Interviewer: The target is a PadR family transcriptional regulator from Desulfomonile tiedjei: MVDFDQCSCAGINLDKLIQPMILIFLAEQELHGYGLVQKIMNSPMLKGTKPDPTGVYRFLKSMEGKNLIISSWEFVDSGPPKKTYRITGEGMACMEKWITTLKIYVRSIDDLLNAADKILEASGVENSRYASETPADPSIKSANPIP

The starting design is a 94-residue minibinder: SEDEIAEEVAEFSDVLKFEIDFEEGGGLSDDILRKFNDELSRIFRKFGVDNEEKLSLFKSKFRSARENSKDKEEMIRKLNIILSELWRFLRAAQ

Predicted complex (target, then binder):
């Protein structure tokens, strides 16, 4: 018996979207690290996935090393030290380049879906045609409605 | 260095708050205690702090915060206090 919950077809990995999401949210406003992670995890862009927050911090460190973002320290008596992050001019340029990359992703995914849909339509039409050869007057069953 | 300590404590704080806020069980699982204890031990080791009494104290404080908080907000407030104390201790231990 196939357990699709353990198959990669049951999961969505959108880790490649974390970097552009960071850039987009920081272009909107300066954010503390926790606030940024909250916005990423609550985003409809990651529907059905929960990226690892340690992974998000790895992106932040890498992006700061590349000067796409910068941070400043906030030290308070009643809590641990915090970082506030801000996008740079280089980060804005990187976000603009991400627009091109994301458009390519969208087109590729759309083409993949169309190819899969054509295969299922051919199978459904063929299955429907095969089933209807036997009973002419009984209701012709719809093609298999697989979403 | 003080910057490295600040970085570790800040990341520790944000990751824990996120796990309390967004994990199934909302910080009520035993897994959050294990993650806290493991990361705290790693931080002590990274900065050469060999103080079993303090290590046990911070572990105990977090366990108590998890067990005695009525909701996520109270747990996070207690975590802030614990991590502020950790921050000051690690600086003083250097």
């Amino acid at each position: 018996m196939v357990d699709f919950d353990q198959c990669s077809c049951a999961g969505i990995n959108l880790d490649k979207l974390i970097q552009p999401m960071i850039l987009i949210f920081l272009a909107e406003q300066e954010l503390h690290g926790y606030g940024l992670v909250q916005k990423i995890m609550n985003s409809p862009m990651l529907k059905g996935t929960k990226p690892d927050p340690t992974g998000v911090y790895r992106f932040l460190k890498s992006m700061e090393g590349k000067n796409l973002i910068i941070s400043s320290w906030e030290f308070v008596d009643s809590g641990p030290p915090k970082k506030t992050y801000r996008i740079t001019g280089e980060g804005m340029a990187c976000m603009e380049k991400w627009i091109t990359t994301l458009k390519i992703y969208v087109r590729s995914i759309d083409d993949l879906l169309n190819a899969a849909d054509k295969i299922l339509e051919a199978s459904g039409v063929e299955n429907s045609r095969y089933a209807s050869e036997t009973p002419a007057d009984p209701s012709i069953k719809s093609a298999n409605p697989i979403p | 260095s003080e910057d490295e300590i600040a970085e570790e404590v800040a990341e520790f704080s944000d990751v824990l708050k996120f796990e309390i806020d967004f994990e199934e069980g909302g910080g009520l699982s035993d897994d959050i205690l294990r993650k806290f204890n493991d990361e705290l031990s790693r931080i002590f080791r990274k900065f050469g702090v060999d103080n079993e009494e303090k290590l046990s104290l911070f572990k105990s404080k977090f366990r108590s915060a998890r067990e005695n908080s009525k909701d996520k907000e109270e747990m996070i407030r207690k975590l802030n206090i614990i991590l502020s104390e950790l921050w000051r201790f690690l600086r003083a231990a250097q």

Where do they meet?

Designer: The binder's helix 1 runs along target Tyr34, Val37, Gln38, Met41, Pro53 and Tyr57 and reaches Trp73, while its helix 4 meets the target loop around Pro80. All structures and outcomes here are computed, with no experimental confirmation. Each round is compared with the parent, the best design so far.

Interviewer: What's the verdict on F18K, F22I and S84A?

Designer: Very unfavourable, with much weaker predicted binding. Binder Phe18 covers target Val37, Met41 and Pro53; lysine keeps only Met41 of these, turning to Tyr34 and hydrogen bonding to Gln38. Ile22 loses target Gln38 and Asn42, while Ala84 stays against Gly79. Burying less nonpolar surface is a plausible cause.

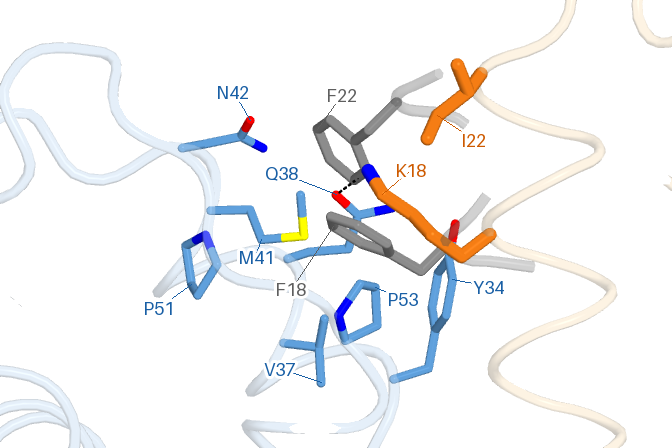
F18K and F22I near target Val37, Gln38, Met41 and Pro53, with old side chains gray, new ones orange and target residues blue. Throughout, dashed lines are the polar contacts of just the one model drawn; only those that persist from model to model count as bonds in the text.

Interviewer: Would replacing the parent with the E7D, F18Y variant improve our hit?

Designer: No, it's predicted to be a lateral change. Binder Asp7 keeps the salt bridge to target Lys83, and Tyr18 covers the same patch as phenylalanine. Both swaps conserve the original chemistry.

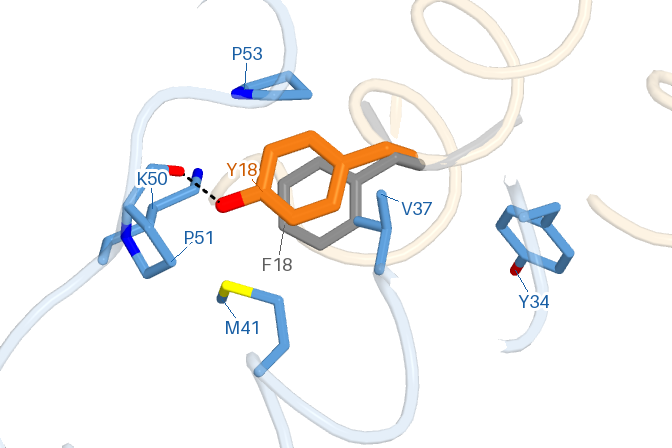
F18Y beside target Val37, Met41 and Pro53.

Interviewer: Would a V15L, F18Y, L83A variant lose grip?

Designer: No, its modelled grip stays about the same. Binder Leu15 touches target Pro53 and Tyr57 as valine does, and Ala83 still reaches Pro80. Tyr18 lets go of target Val37 but holds Met41 and Pro53.

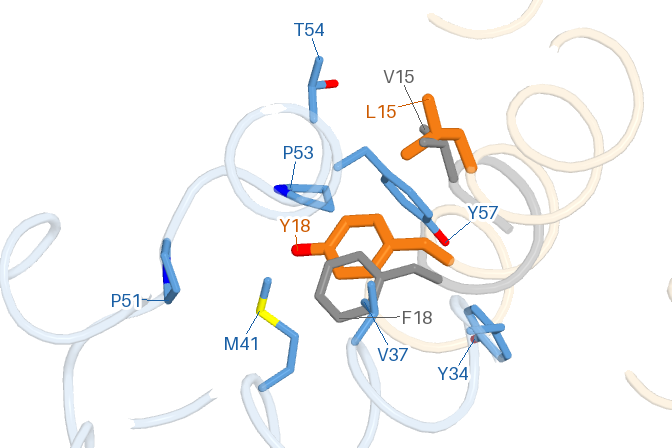
F18Y and V15L near target Met41, Pro53 and Tyr57.

Interviewer: How does I81L fare?

Designer: Neutral, with predicted binding essentially unchanged. Neither side chain at this helix 4 position makes steady contact with the target.

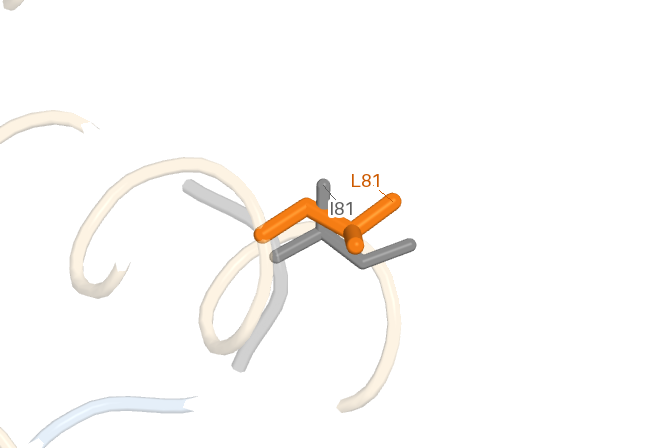
I81L, with no target residue close enough to draw.

Interviewer: Would A6V, E11Y and F18L improve on the parent?

Designer: No, a large predicted setback. Binder Tyr11 gives up glutamate's salt bridge to target Lys61, Leu18 trades Met41 for Tyr34, and Val6 keeps Trp73 and Pro81. Crowding by the larger residues at 6 or 11 is possible, but the swaps can't be separated.

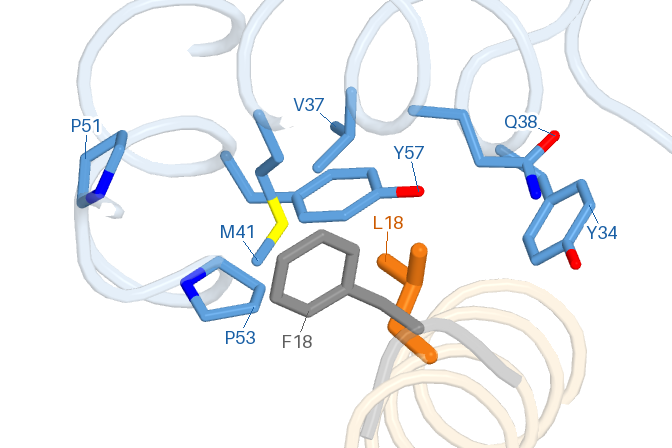
F18L among target Tyr34, Val37, Met41 and Pro53.

Interviewer: Would S13M, F22L and N80I loosen the hold?

Designer: Yes, greatly, in the model. Binder Leu22 leaves target Gln38 and Asn42 and only grazes Pro53. Ile80 slips off target Pro80, although Met13 stays on it. Phenylalanine's broad ring may provide reach that leucine lacks.

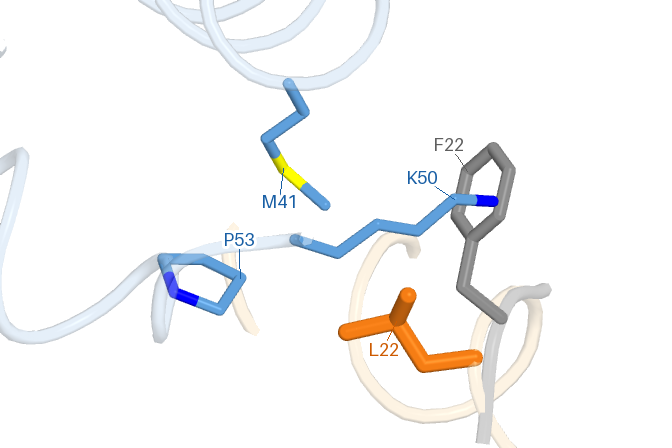
F22L near target Met41, Lys50 and Pro53, with the old binder laid onto the new pose.

Interviewer: What's the verdict on D14A, L83F and R88S?

Designer: Unfavourable, with weaker predicted binding. Binder Ala14 still sits against target Tyr34 and Tyr57 but cannot make aspartate's hydrogen bond to Tyr57, a likely cost. Phe83 keeps target Pro80, and Ser88 loses a faint contact with Asp77.

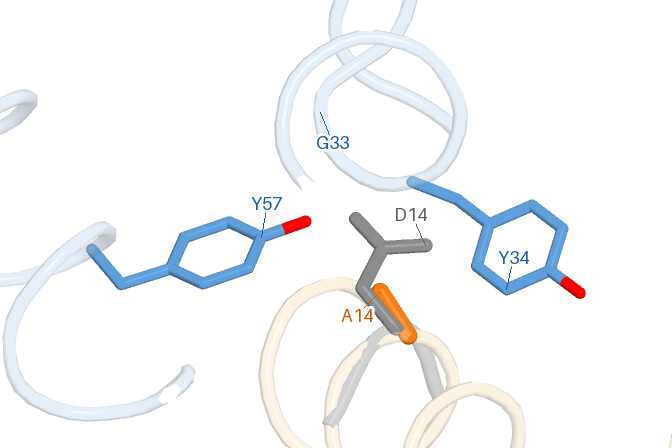
D14A beside target Gly33, Tyr34 and Tyr57.

Interviewer: Would A10L, D14Y and L83V give us a better hit?

Designer: No, the model shows a major setback. Binder Leu10 reaches beyond target Trp73 to Tyr57, Lys82 and Lys83, and Tyr14 hydrogen bonds to the Gly33 backbone instead of Tyr57. Val83 keeps target Pro80, but binder Ser13 and Asn80 lose it. The added bulk may push helix 1 out of position.

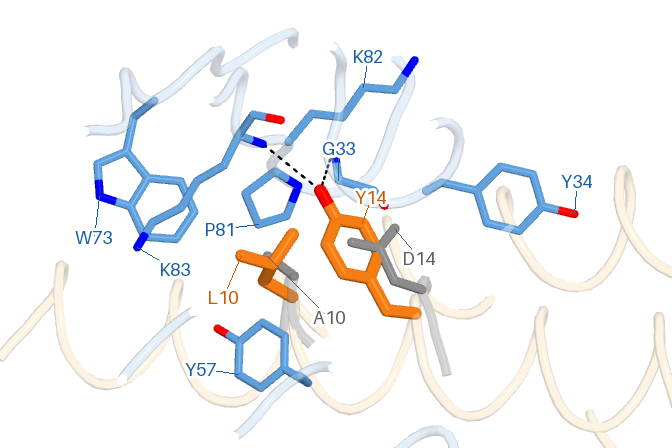
D14Y and A10L near target Gly33, Tyr34, Tyr57 and Trp73.

Interviewer: Would a K17F variant lose grip?

Designer: No, its predicted grip tightens, and it becomes the parent. Both side chains lie against target Tyr34, but a rigid aromatic ring probably suits that tyrosine better than a flexible, charged lysine. The gain comes even though binder Phe22 loses Gln38 and Asn80 loses Pro80.

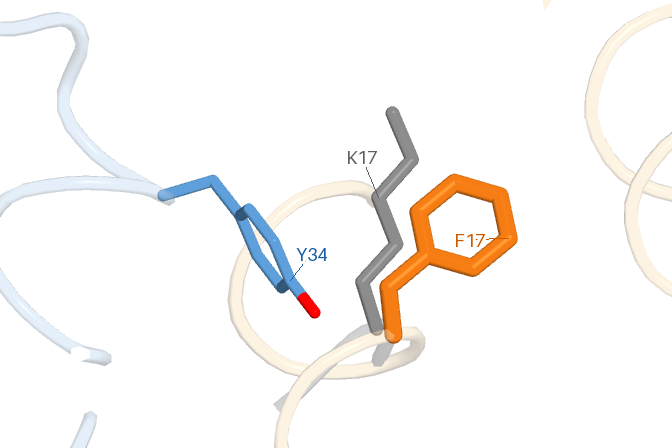
K17F beside target Tyr34.

Interviewer: What about A10S with F18L?

Designer: Favourable: predicted binding improves, and both carry forward. Binder Ser10 keeps target Trp73 and adds a hydrogen bond to the Pro81 backbone. Leu18 holds target Val37 and Pro53 and exchanges Met41 for Tyr34 and Gln38, while binder Phe22 picks up Met41 and regains Gln38. Either swap could be responsible. F18L also appeared in an earlier setback, so its partners or the parent evidently matter.

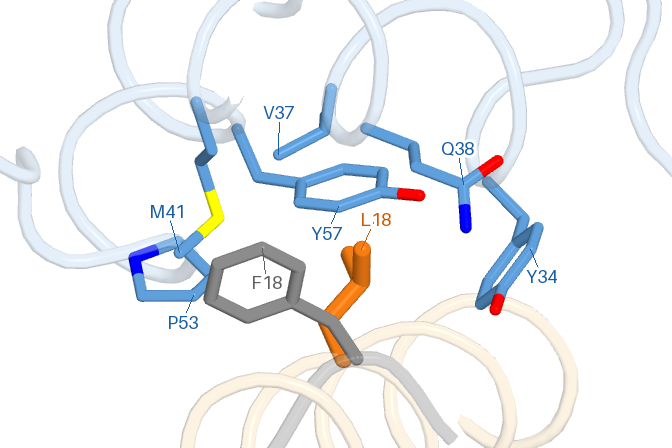
F18L among target Tyr34, Val37, Gln38 and Pro53.

Interviewer: Would E11Q, E19W and D21E improve on that parent?

Designer: No, it's a lateral move in the prediction. Binder Trp19 replaces a like-charge approach to target Asp52 with a hydrogen bond and touches Pro53 and Thr54. Glu21 adds a hydrogen bond to target Gln38, but Gln11 forfeits the Lys61 salt bridge. Gains and losses may cancel.

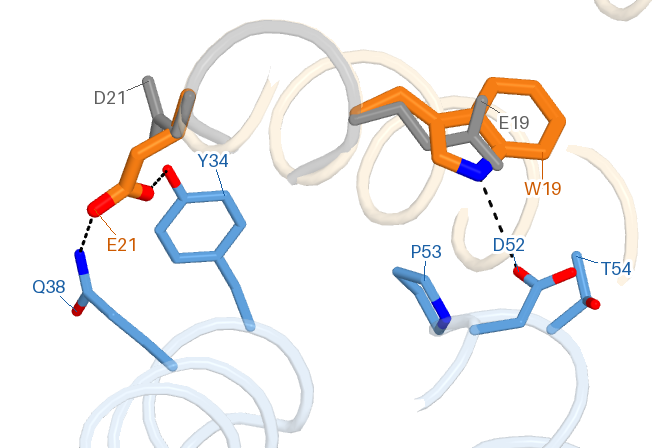
E19W and D21E near target Tyr34, Gln38, Asp52 and Pro53.

Interviewer: Would D3E, D21V and S84G weaken the grip?

Designer: No, the computed grip tightens, making this the parent. The longer binder Glu3 settles against target Trp73, which aspartate only brushes. Val21 loses a hydrogen bond to target Tyr34, and Gly84 only skims Gly79 and Pro80. Binder Arg88 gains a hydrogen bond to the target's Asp77 backbone, perhaps because glycine lets the loop approach, though no swap is isolated.

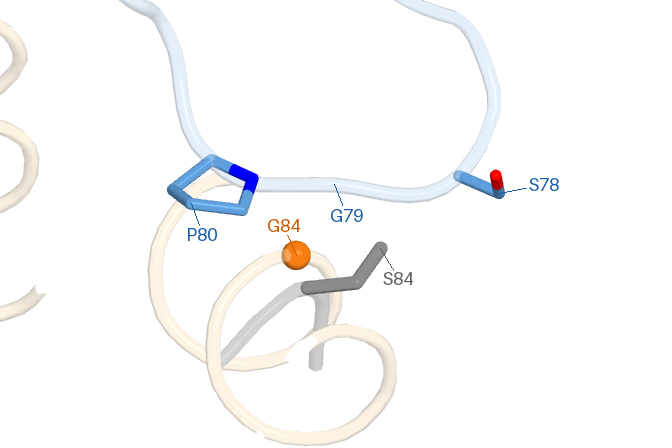
S84G beside target Ser78, Gly79 and Pro80.

Interviewer: What's the verdict on L18A?

Designer: Unfavourable, with weaker modelled binding. Alanine keeps target Tyr34 and Pro53 but falls short of Val37 and Gln38, probably leaving the patch underfilled.

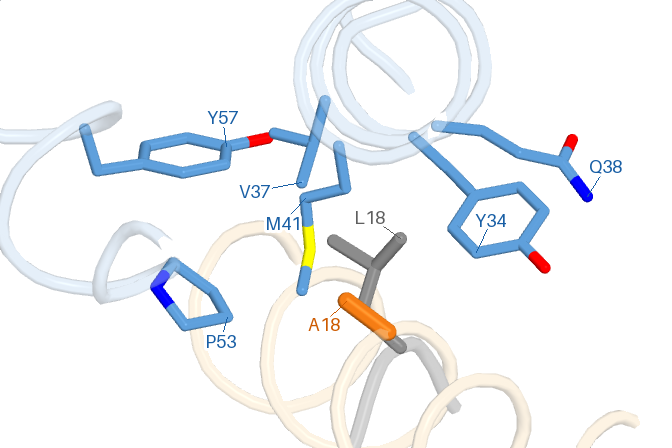
L18A among target Tyr34, Val37, Gln38 and Pro53.

Interviewer: Would L18N be an improvement?

Designer: No, a predicted setback. Asparagine touches target Tyr34, Val37 and Met41 but loses Gln38 and Pro53. It is close to leucine in size, which suggests this spot needs nonpolar character as well as volume.

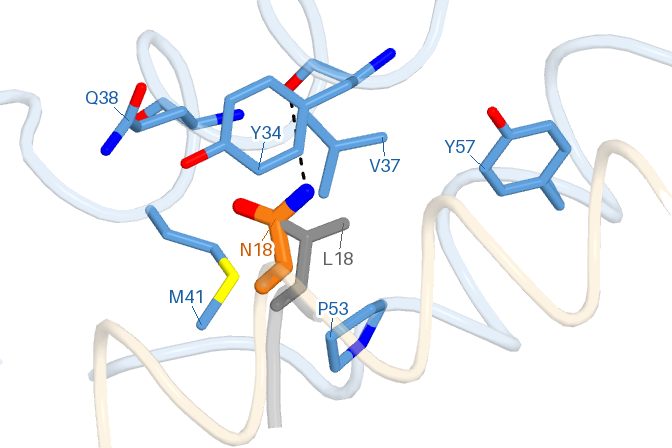
L18N among target Tyr34, Val37, Met41 and Pro53.

Interviewer: Would an E3I, A6P, G84K variant lose grip?

Designer: Yes, its predicted grip loosens sharply. The model can't place this binder reliably, so contacts offer no explanation. In the parent, Glu3 and Ala6 meet target Trp73, and Gly84 lies beside the loop. Proline could disrupt helix 1, or lysine could crowd that loop.

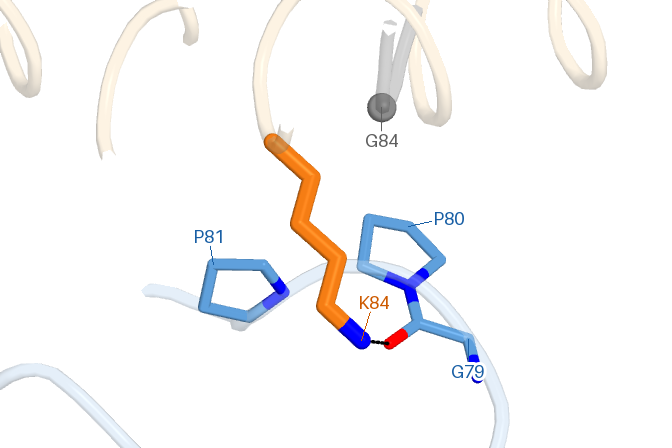
G84K near target Gly79, Pro80 and Pro81.

Interviewer: How do V15A and F22I fare?

Designer: Very unfavourably, with far weaker predicted binding. Binder Ala15 loses target Pro53 and Tyr57. Phe22 spans target Gln38, Met41, Asn42 and Lys50, whereas isoleucine keeps only Met41. Both swaps shrink the contact surface, so both may contribute.

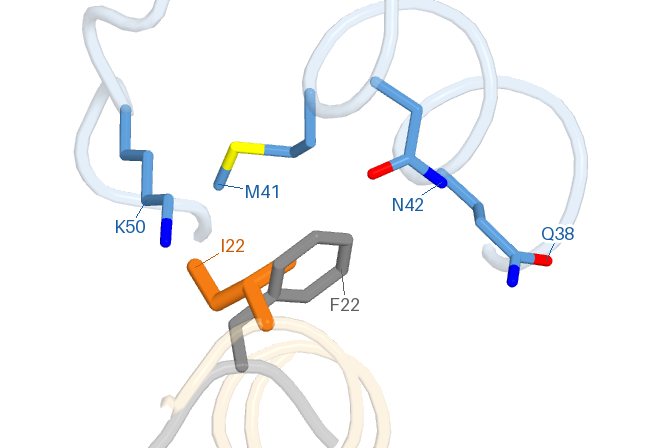
F22I near target Gln38, Met41, Asn42 and Lys50.

Interviewer: Would E3Q with N80T improve our hit?

Designer: No, predicted binding stays about level. Binder Gln3 touches target Trp73 more lightly than glutamate, and Thr80 is as loosely engaged with the loop as asparagine. Both positions seem peripheral.

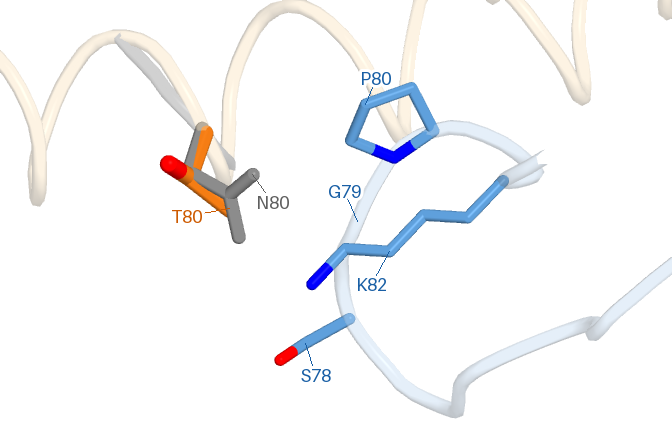
N80T near target Ser78, Gly79 and Pro80.

Interviewer: Would S10A, V15Q and F22Y loosen the hold?

Designer: Yes, by a lot in the model. Binder Ala10 loses the hydrogen bond to target Pro81. Gln15 hydrogen bonds to target Thr54 but leaves Pro53, and Tyr22 hydrogen bonds to Asn42 but leaves Gln38 and Lys50. The new polar bonds apparently don't repay what is lost.

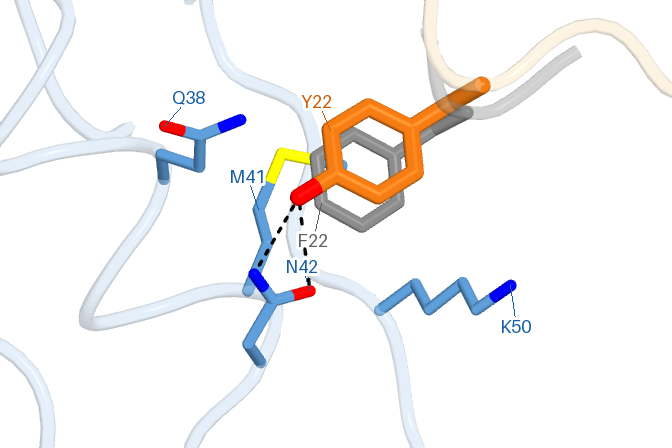
F22Y near target Gln38, Met41, Asn42 and Lys50.

Interviewer: Which design comes out best overall?

Designer: The one carrying D3E, A10S, K17F, F18L, D21V and S84G. It has a confidently modelled interface and is predicted to bind far better than the start: SEEEIAEEVSEFSDVLFLEIVFEEGGGLSDDILRKFNDELSRIFRKFGVDNEEKLSLFKSKFRSARENSKDKEEMIRKLNIILGELWRFLRAAQ

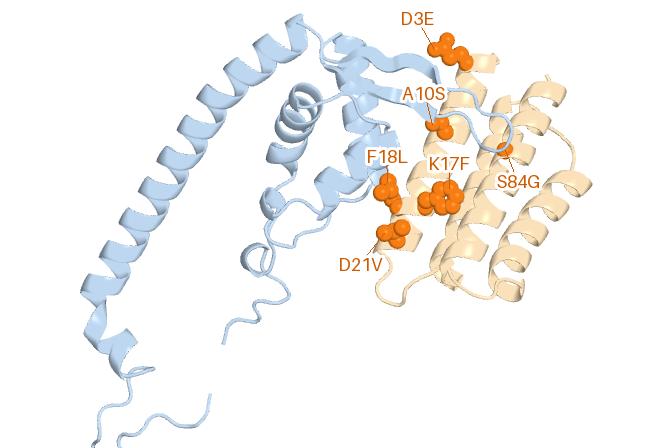
The final complex, with the target pale blue, the binder pale orange and side chains that differ from the start as orange spheres.

Interviewer: So what does this target want from a binder?

Designer: The predictions favour a nonpolar face on helix 1: Phe17 against target Tyr34, leucine or an aromatic at 18 over Val37 and Pro53, valine or leucine at 15 against Pro53 and Tyr57, and Phe22 across Gln38 to Asn42. Around it, they favour binder Asp14 bonding to target Tyr57, a small Ser10 bonding to Pro81, and acidic residues at 7 and 11 facing Lys83 and Lys61. On helix 4, the best design sets Leu83, Trp87 and Arg88 against the target loop and keeps 84 small.

They argue against alanine or asparagine at binder position 18. With less certainty, since those swaps came in groups, they also disfavour replacing Phe22, making 15 tiny or polar, adding bulk at 10 and 14, and putting proline in helix 1.